# Side-chain swaps in a nanobody against a Nonlabens HPt domain

A histidine on a helix was the most distinctive residue of the site, which lay on an HPt domain-containing protein from Nonlabens. HPt domains relay phosphoryl groups through a conserved histidine. Every structure here was predicted, and every outcome was inferred from those models without any measurement.

Target sequence: MSLTVLPLIDLRESFDNDKDILGSILDIFMVEVPEDCLLLRQSIESGDYTTAGMQAHKVKSSYRTLGITEMAIILQEIEDRAKNKNNMQDIPNLLAQFNENYEQINAQVLYTKEHL

Starting nanobody: EVQLVESGGGLVQPGGSLRLSCAASGRTISNFNMAWYRQAPGKGRELVAGINIGGKTKYADSVKGRFTISRDNAKNTLYLQMNSLRPEDTAVYYCAALNDPLILPPDADEDDYEYWGQGTLVTVSS

Folding the sequences together gives this model.
């Protein structure tokens, strides 16, 4: 297993590569995203697709802010199905795909903070 | 807990200029991602310009080069300078605010914004 530093292109540009600010934003990610993901999972399990759609959108935005496009794509698929109530039978599989990479991505975010 | 009030709208001839203001109260806007949206008659609301907490700006292609978003944290006010106005700029303009550093304006959707003003009408007509 090999960890790599996230480029953080958009974040670095937005904050003039200020590593104190970037580190603070990564800390916020590591606290807030797990909480948002818990609510997302609970909403899907309980069939509350209104909440699931809102949470998928929020988590998607967090991953896009860090440039983690592959996770954001999966969350976009969940969001669209939950909000449009279309092909909702696909959501459990999409959530499983998201969960498969979740811990590795979290480790990568921490690694990135340590190597800003 | 944040209230936003737009002002500065009005009737202007094509080619003219207007400056919109959005006065915020309740909390300081220095930690908010802010945006201007507009809604033309019979159309959905669309993003015009955004500014994140780091000061980076984004513009819709239709206004780029003509409009400038800015803010004055000391006055707790967001601005939209609109130059070279065209009839298609006619719309109600809305100020919006989002207090989440993980949702930057390129990725922020209309639904992400927590606080909205009532809007100010801009009419561009000769």
């Amino acid at each position: 297993m090999s960890l790599t530093v996230l480029p953080l292109i958009d974040l670095r540009e937005s904050f003039d590569n200020d590593k104190d600010i970037l580190g603070s934003i990564l800390d916020i990610f590591m606290v807030e995203v797990p909480e948002d993901c818990l609510l997302l999972r609970q909403s899907i399990e309980s069939g509350d697709y209104t909440t699931a759609g809102m949470q998928a959108h929020k988590v998607k935005s967090s991953y896009r802010t860090l440039g983690i496009t592959e996770m954001a794509i999966i969350l976009q698929e969940i969001e669209d199905r939950a909000k449009n109530k279309n092909n909702m039978q696909d959501i459990p599989n999409l959530l499983a795909q998201f969960n498969e990479n979740y811990e590795q991505i979290n480790a990568q975010v921490l690694y990135t903070k340590e190597h800003l | 807990e944040v209230q936003l009030v737009e002002s500065g709208g009005g009737l202007v001839q094509p080619g003219g200029s207007l400056r919109l203001s959005c006065a915020a109260s309740g909390r300081t806007i220095s930690n908010f991602n802010m945006a201007w949206y507009r809604q033309a008659p019979g159309k959905g609301r669309e993003l015009v310009a955004g500014i994140n907490i780091g000061g980076k700006t984004k513009y819709a292609d239709s206004v780029k080069g003509r409009f400038t978003i800015s803010r004055d944290n000391a006055k707790n006010t967001l601005y939209l300078q609109m130059n070279s106005l065209r009839p298609e700029d006619t719309a109600v303009y809305y100020c919006a605010a989002l207090n989440d550093p993980l949702i930057l304006p390129p990725d922020a959707d209309e639904d992400d914004y927590e606080y909205w003003g009532q809007g100010t009408l801009v009419t561009v007509s000769s």

Residues are numbered sequentially along each chain, with no antibody scheme. At the start, the nanobody's CDR3 loop stretched from that histidine, target H57, to the hydrophobic target residues I28 and F29, while CDR2 lay against target E13, S14 and F15. Each trial made swaps in the best nanobody so far, called the template.

Trial 1. I29T in CDR1, with I103V and D107Y in CDR3, was predicted to be tolerated without gain, so the template stayed. Position 29 made no steady contact, and the smaller V103 still rested on target S61. Y107 kept the aspartate's contact with target R64, reached T65 and hydrogen-bonded to D10, but binder D109 stopped packing against target H57.

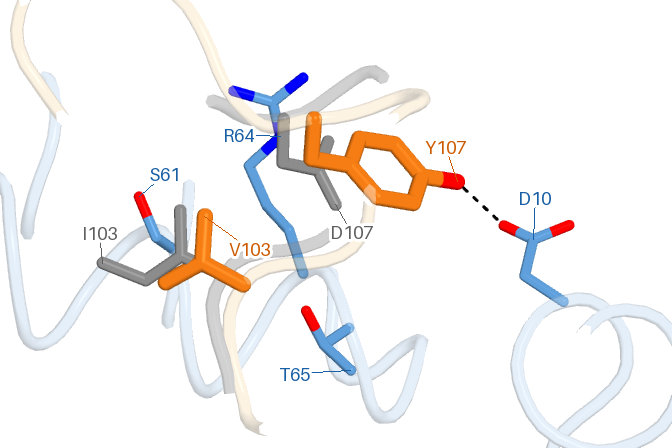
D107Y and I103V are shown near target D10, S61, R64 and T65, with old side chains gray, new ones orange and target residues blue. Here and below, any dashes link polar atoms that lie close in one sampled model; the text follows the consensus of the predictions, so the two can differ.

Trial 2. The CDR3 swaps L102T and I103T were expected to give a weaker binder and were dropped. L102 had nestled against target I28, F29 and S62, its backbone hydrogen-bonded to T65, while I103 had touched target S61. The variant could not be placed reliably, but small, polar threonines plausibly covered this surface less well.

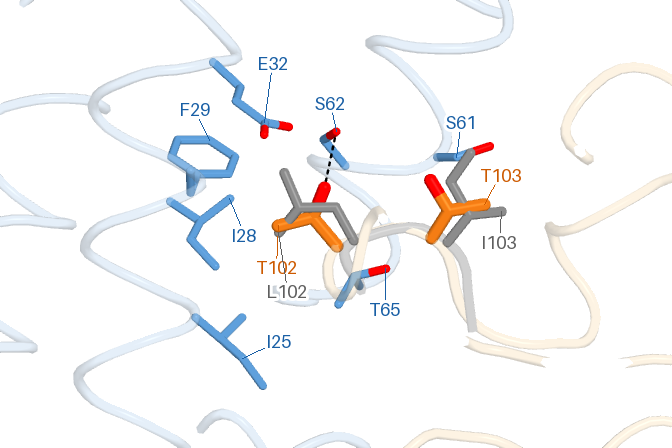
L102T and I103T are shown with target I28, F29, S61 and S62.

Trial 3. P101I, L104V and D111N, all in CDR3, were computed to be unfavorable. In the template, P101 lay against target I28, L104 met target T65, and D111 only grazed target K83. No trustworthy pose emerged. Losing proline's rigidity may have loosened the loop, although no swap was tested alone.

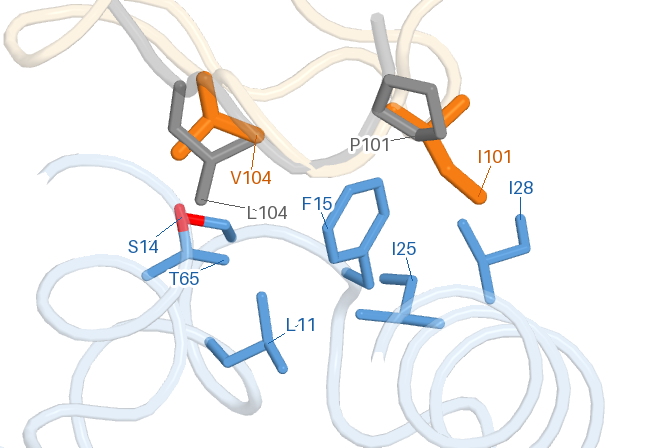
P101I and L104V appear beside target F15, I28 and T65.

Trial 4. G54S in CDR2, with P101H and D112Q in CDR3, was predicted to destabilize the complex greatly. G54 had brushed target S14 and F15, P101 had met target I28, and D112 had both leaned on and hydrogen-bonded to target H57. The new contacts were uncertain, but disturbing two separate CDR3 footholds may have been costly.

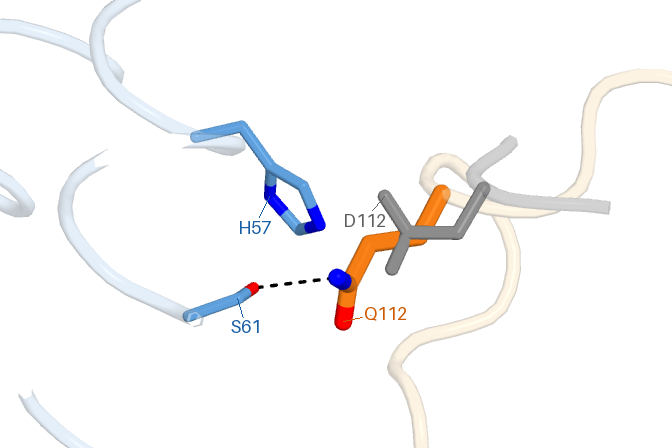
D112Q is shown with target H57 and S61.

Trial 5. The CDR2 swaps I53F and K58H were predicted to be advantageous, and both entered the template. I53 had touched only target F15, whereas F53 also reached I21 and I25. Binder position 58 had no steady contact before or after. A larger ring covering more hydrophobic surface was the likelier explanation, though the swaps were not separated.

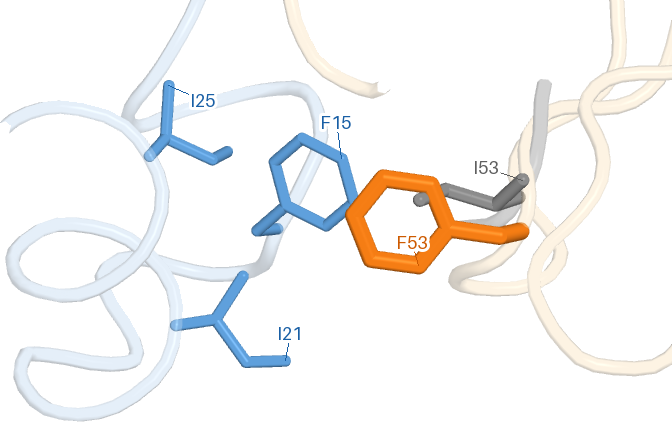
I53F is shown with target F15, I21 and I25.

Trial 6. With K56R in CDR2 and P101Y and D112H in CDR3, the nanobody was expected to be a much weaker binder. The old side chains had contacted target S14, I28 and H57, respectively, and their replacements could not be located with confidence. As in trial 4, P101 and D112 changed together, suggesting that at least one mattered.

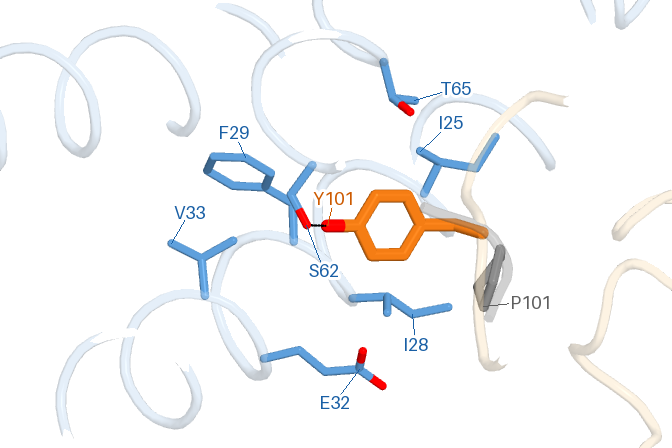
P101Y appears among target I25, I28, F29 and E32.

Trial 7. N33Q in CDR1, with P105I and D109E in CDR3, was predicted to stabilize the complex greatly, and all three were carried forward. D109 had hydrogen-bonded to target H57. E109, one methylene longer, lay against that histidine and formed a salt bridge with target K60, despite sitting near the like-charged E79. Q33 newly grazed target F15, and position 105 still had no steady contact. In CDR2, N52 and K56 gained hydrogen bonds to the backbones of target S14 and E13, respectively, and K56 paired with target D16, while F53 eased away from target F15. Glutamate's reach offered an attractive explanation, but the gain belonged to the set.

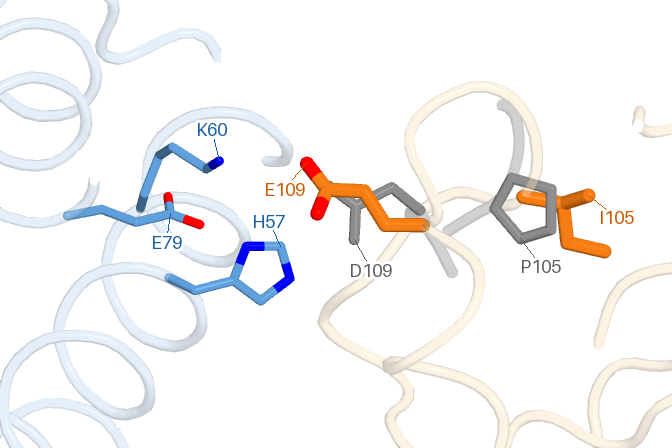
D109E and P105I are shown with target H57, K60 and E79.

Trial 8. F53M in CDR2, with L102H and L104F in CDR3, was computed to be highly unfavorable. F53 by now only skimmed target F15, whereas L102 sat against target I28, F29 and S62, and L104 against target D10 and T65. The model gave no dependable placement. Rigid rings may have fitted poorly where the leucines had been.

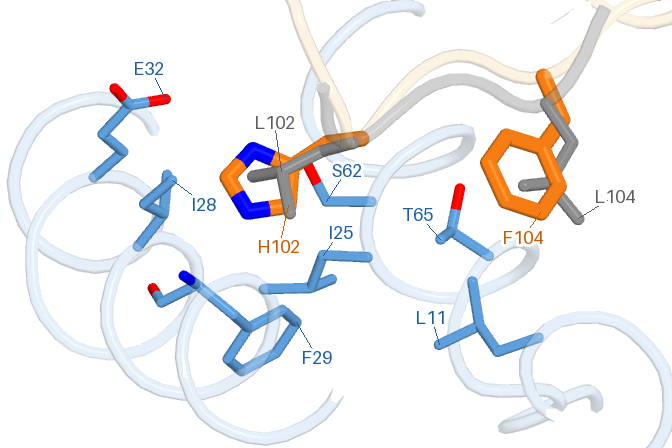
L102H and L104F appear with target I28, F29, S62 and T65.

Trial 9. M34L in CDR1, with D100N and D107F in CDR3, was predicted to be very damaging. Position 34 had no steady contact either way. N100 removed a negative charge near target E32 and just brushed target K58, while F107 traded target R64 for D10. F53 regained target F15, but N52 lost its own contact there, and both CDR2 hydrogen bonds to the target backbone disappeared. Relieving an apparent repulsion did not rescue this combination.

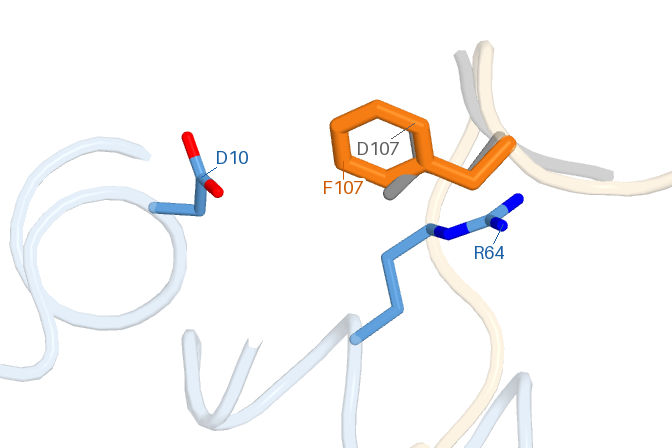
D107F is shown with target D10 and R64.

Trial 10. The CDR3 swaps P101N, L104Q and D112Q were expected to weaken binding sharply. N101 lost target I28, Q104 kept target T65 but lost D10, and Q112 retained only glancing contact with target H57 and K58. Despite a few new contacts elsewhere, CDR2 again lost its bonds to the target backbone. Neutral amides seemed poor substitutes for this mix of nonpolar and charged side chains.

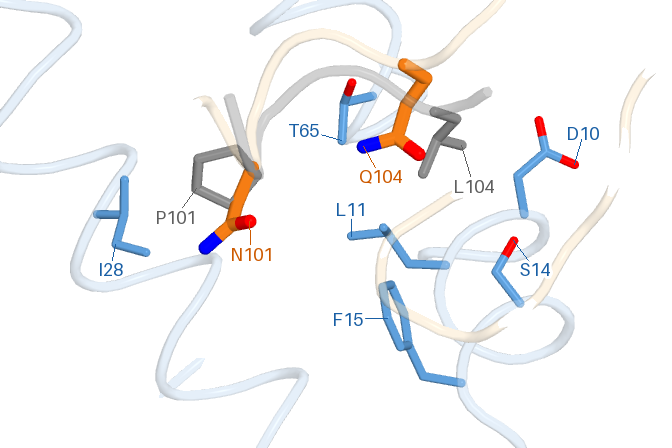
L104Q and P101N appear with target D10, I28 and T65.

Trial 11. Pairing M34L in CDR1 with D107Y in CDR3 was computed to be strongly unfavorable. Y107 kept target R64 and added a hydrogen bond to D10, while L34, like the methionine, made no steady contact. CDR2 exchanged its bonds to the backbone of target E13 and S14 for side-chain interactions. Because D107Y had been tolerated in trial 1, suspicion fell on M34L, at a typically buried position that can influence loop shape.

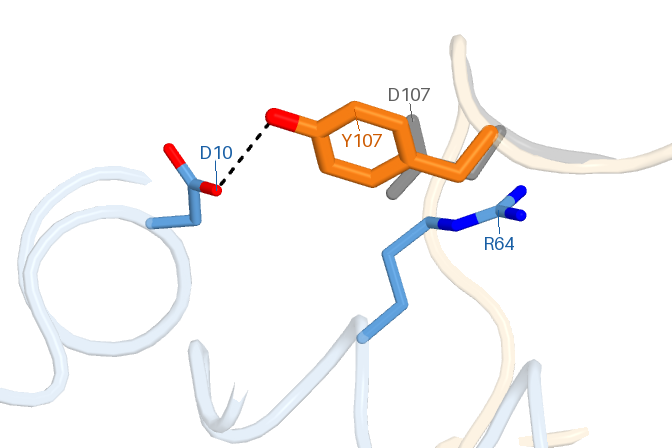
D107Y is shown with target D10 and R64.

Trial 12. G54A in CDR2 with D107Y in CDR3 was predicted to be roughly neutral and was not kept. A54 rested on target F15, which glycine had only grazed, and Y107 again added target D10 while keeping R64. The extra contacts brought no net benefit, but the result strengthened the suspicion about M34L.

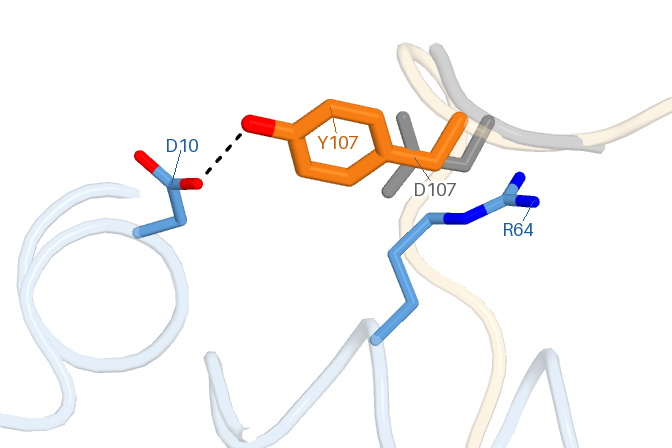
Target D10 and R64 are drawn beside D107Y.

Trial 13. D100N and D107F in CDR3 were predicted to destabilize the complex severely, even without M34L. N100 had no steady partner, and F107 touched target D10 as well as R64. CDR2 once more lost its bonds to the target backbone. The local contacts did not explain so large a loss, and neither swap could be singled out.

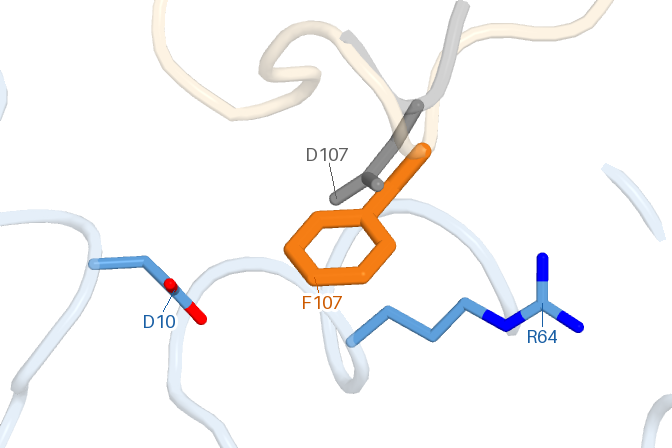
Target D10 and R64 are drawn beside D107F.

Trial 14. Q33M in CDR1, with D100H and P101Y in CDR3, was expected to give a far weaker binder. H100 replaced the repulsion with target E32 by a hydrogen bond, and Y101 reached target I25 as well as I28. However, position 33 lost its light touch on target F15, K56 lost its bond to target E13, and D112 no longer packed against target H57. Proline's hold on the loop's shape may have been worth more than the new contacts.

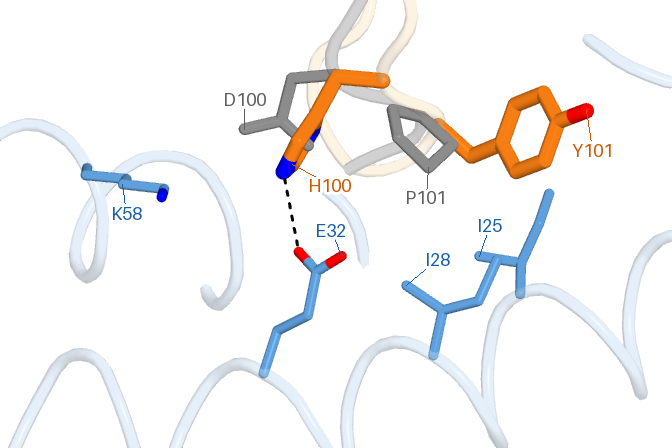
P101Y and D100H appear with target I25, I28, E32 and K58.

Trial 15. L102D and I103T in CDR3 were predicted to be severely damaging. No reliable pose showed what became of the old contacts with target I28, F29, S61 and S62. Aspartate would have brought a charge to a hydrophobic patch near the acidic target E32, a likely penalty.

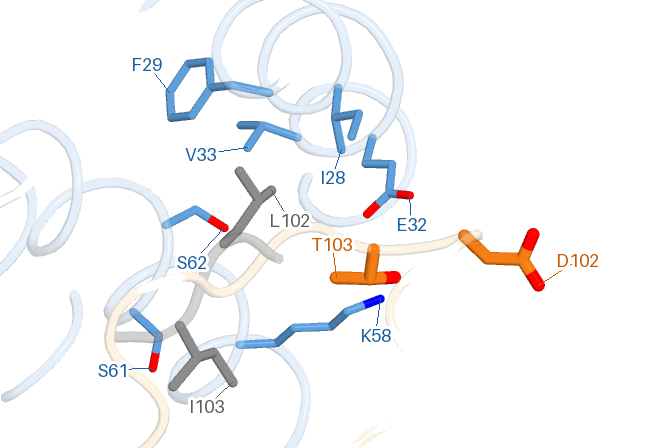
L102D and I103T, laid onto the earlier design's pose, are shown with target I28, F29, E32 and S61.

Trial 16. The CDR3 swaps L102W and L104D were computed to be very unfavorable, and the variant's placement was uncertain. Tryptophan may have been too bulky for leucine's place against target I28, F29 and S62. Aspartate at 104 may also have been repelled by target D10, which leucine had touched.

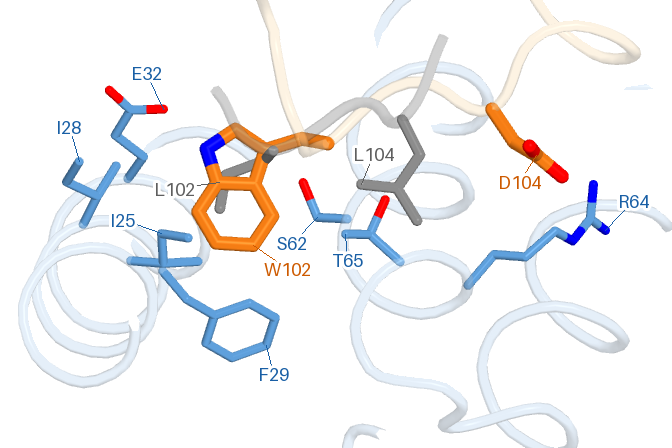
L102W and L104D appear with target I28, F29, S62 and T65.

The best design was the template from trial 7, carrying N33Q, I53F, K58H, P105I and D109E. It was expected to be a much stronger binder than the start, and its interface was modelled with confidence.

Final nanobody: EVQLVESGGGLVQPGGSLRLSCAASGRTISNFQMAWYRQAPGKGRELVAGINFGGKTHYADSVKGRFTISRDNAKNTLYLQMNSLRPEDTAVYYCAALNDPLILIPDAEEDDYEYWGQGTLVTVSS

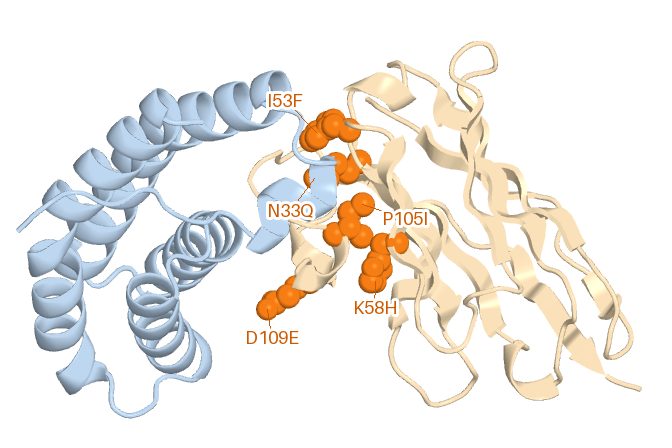
The final complex is shown with the target pale blue, the binder pale orange and the side chains that differ from the start as orange spheres.

The predictions favored a compact, nonpolar center in CDR3: P101 on target I28, L102 against target I28, F29 and S62, an aliphatic side chain at 103 on target S61, and L104 by target D10 and T65. Around target H57 they favored acids, with binder D112 hydrogen-bonding to it and E109 long enough to reach target K60. In CDR2, the favored design had an aromatic residue at 53, with N52 and K56 bonding to the target backbone and the lysine's charge meeting target D16.

Every combination that replaced binder D100, P101, L102, L104, D112 or M34 was predicted to weaken binding, so those swaps looked best avoided, although none was tested alone. Position 107 could accept tyrosine without benefit. Overall, the models favored keeping both CDR2 and CDR3 seated over adding contacts at any one spot.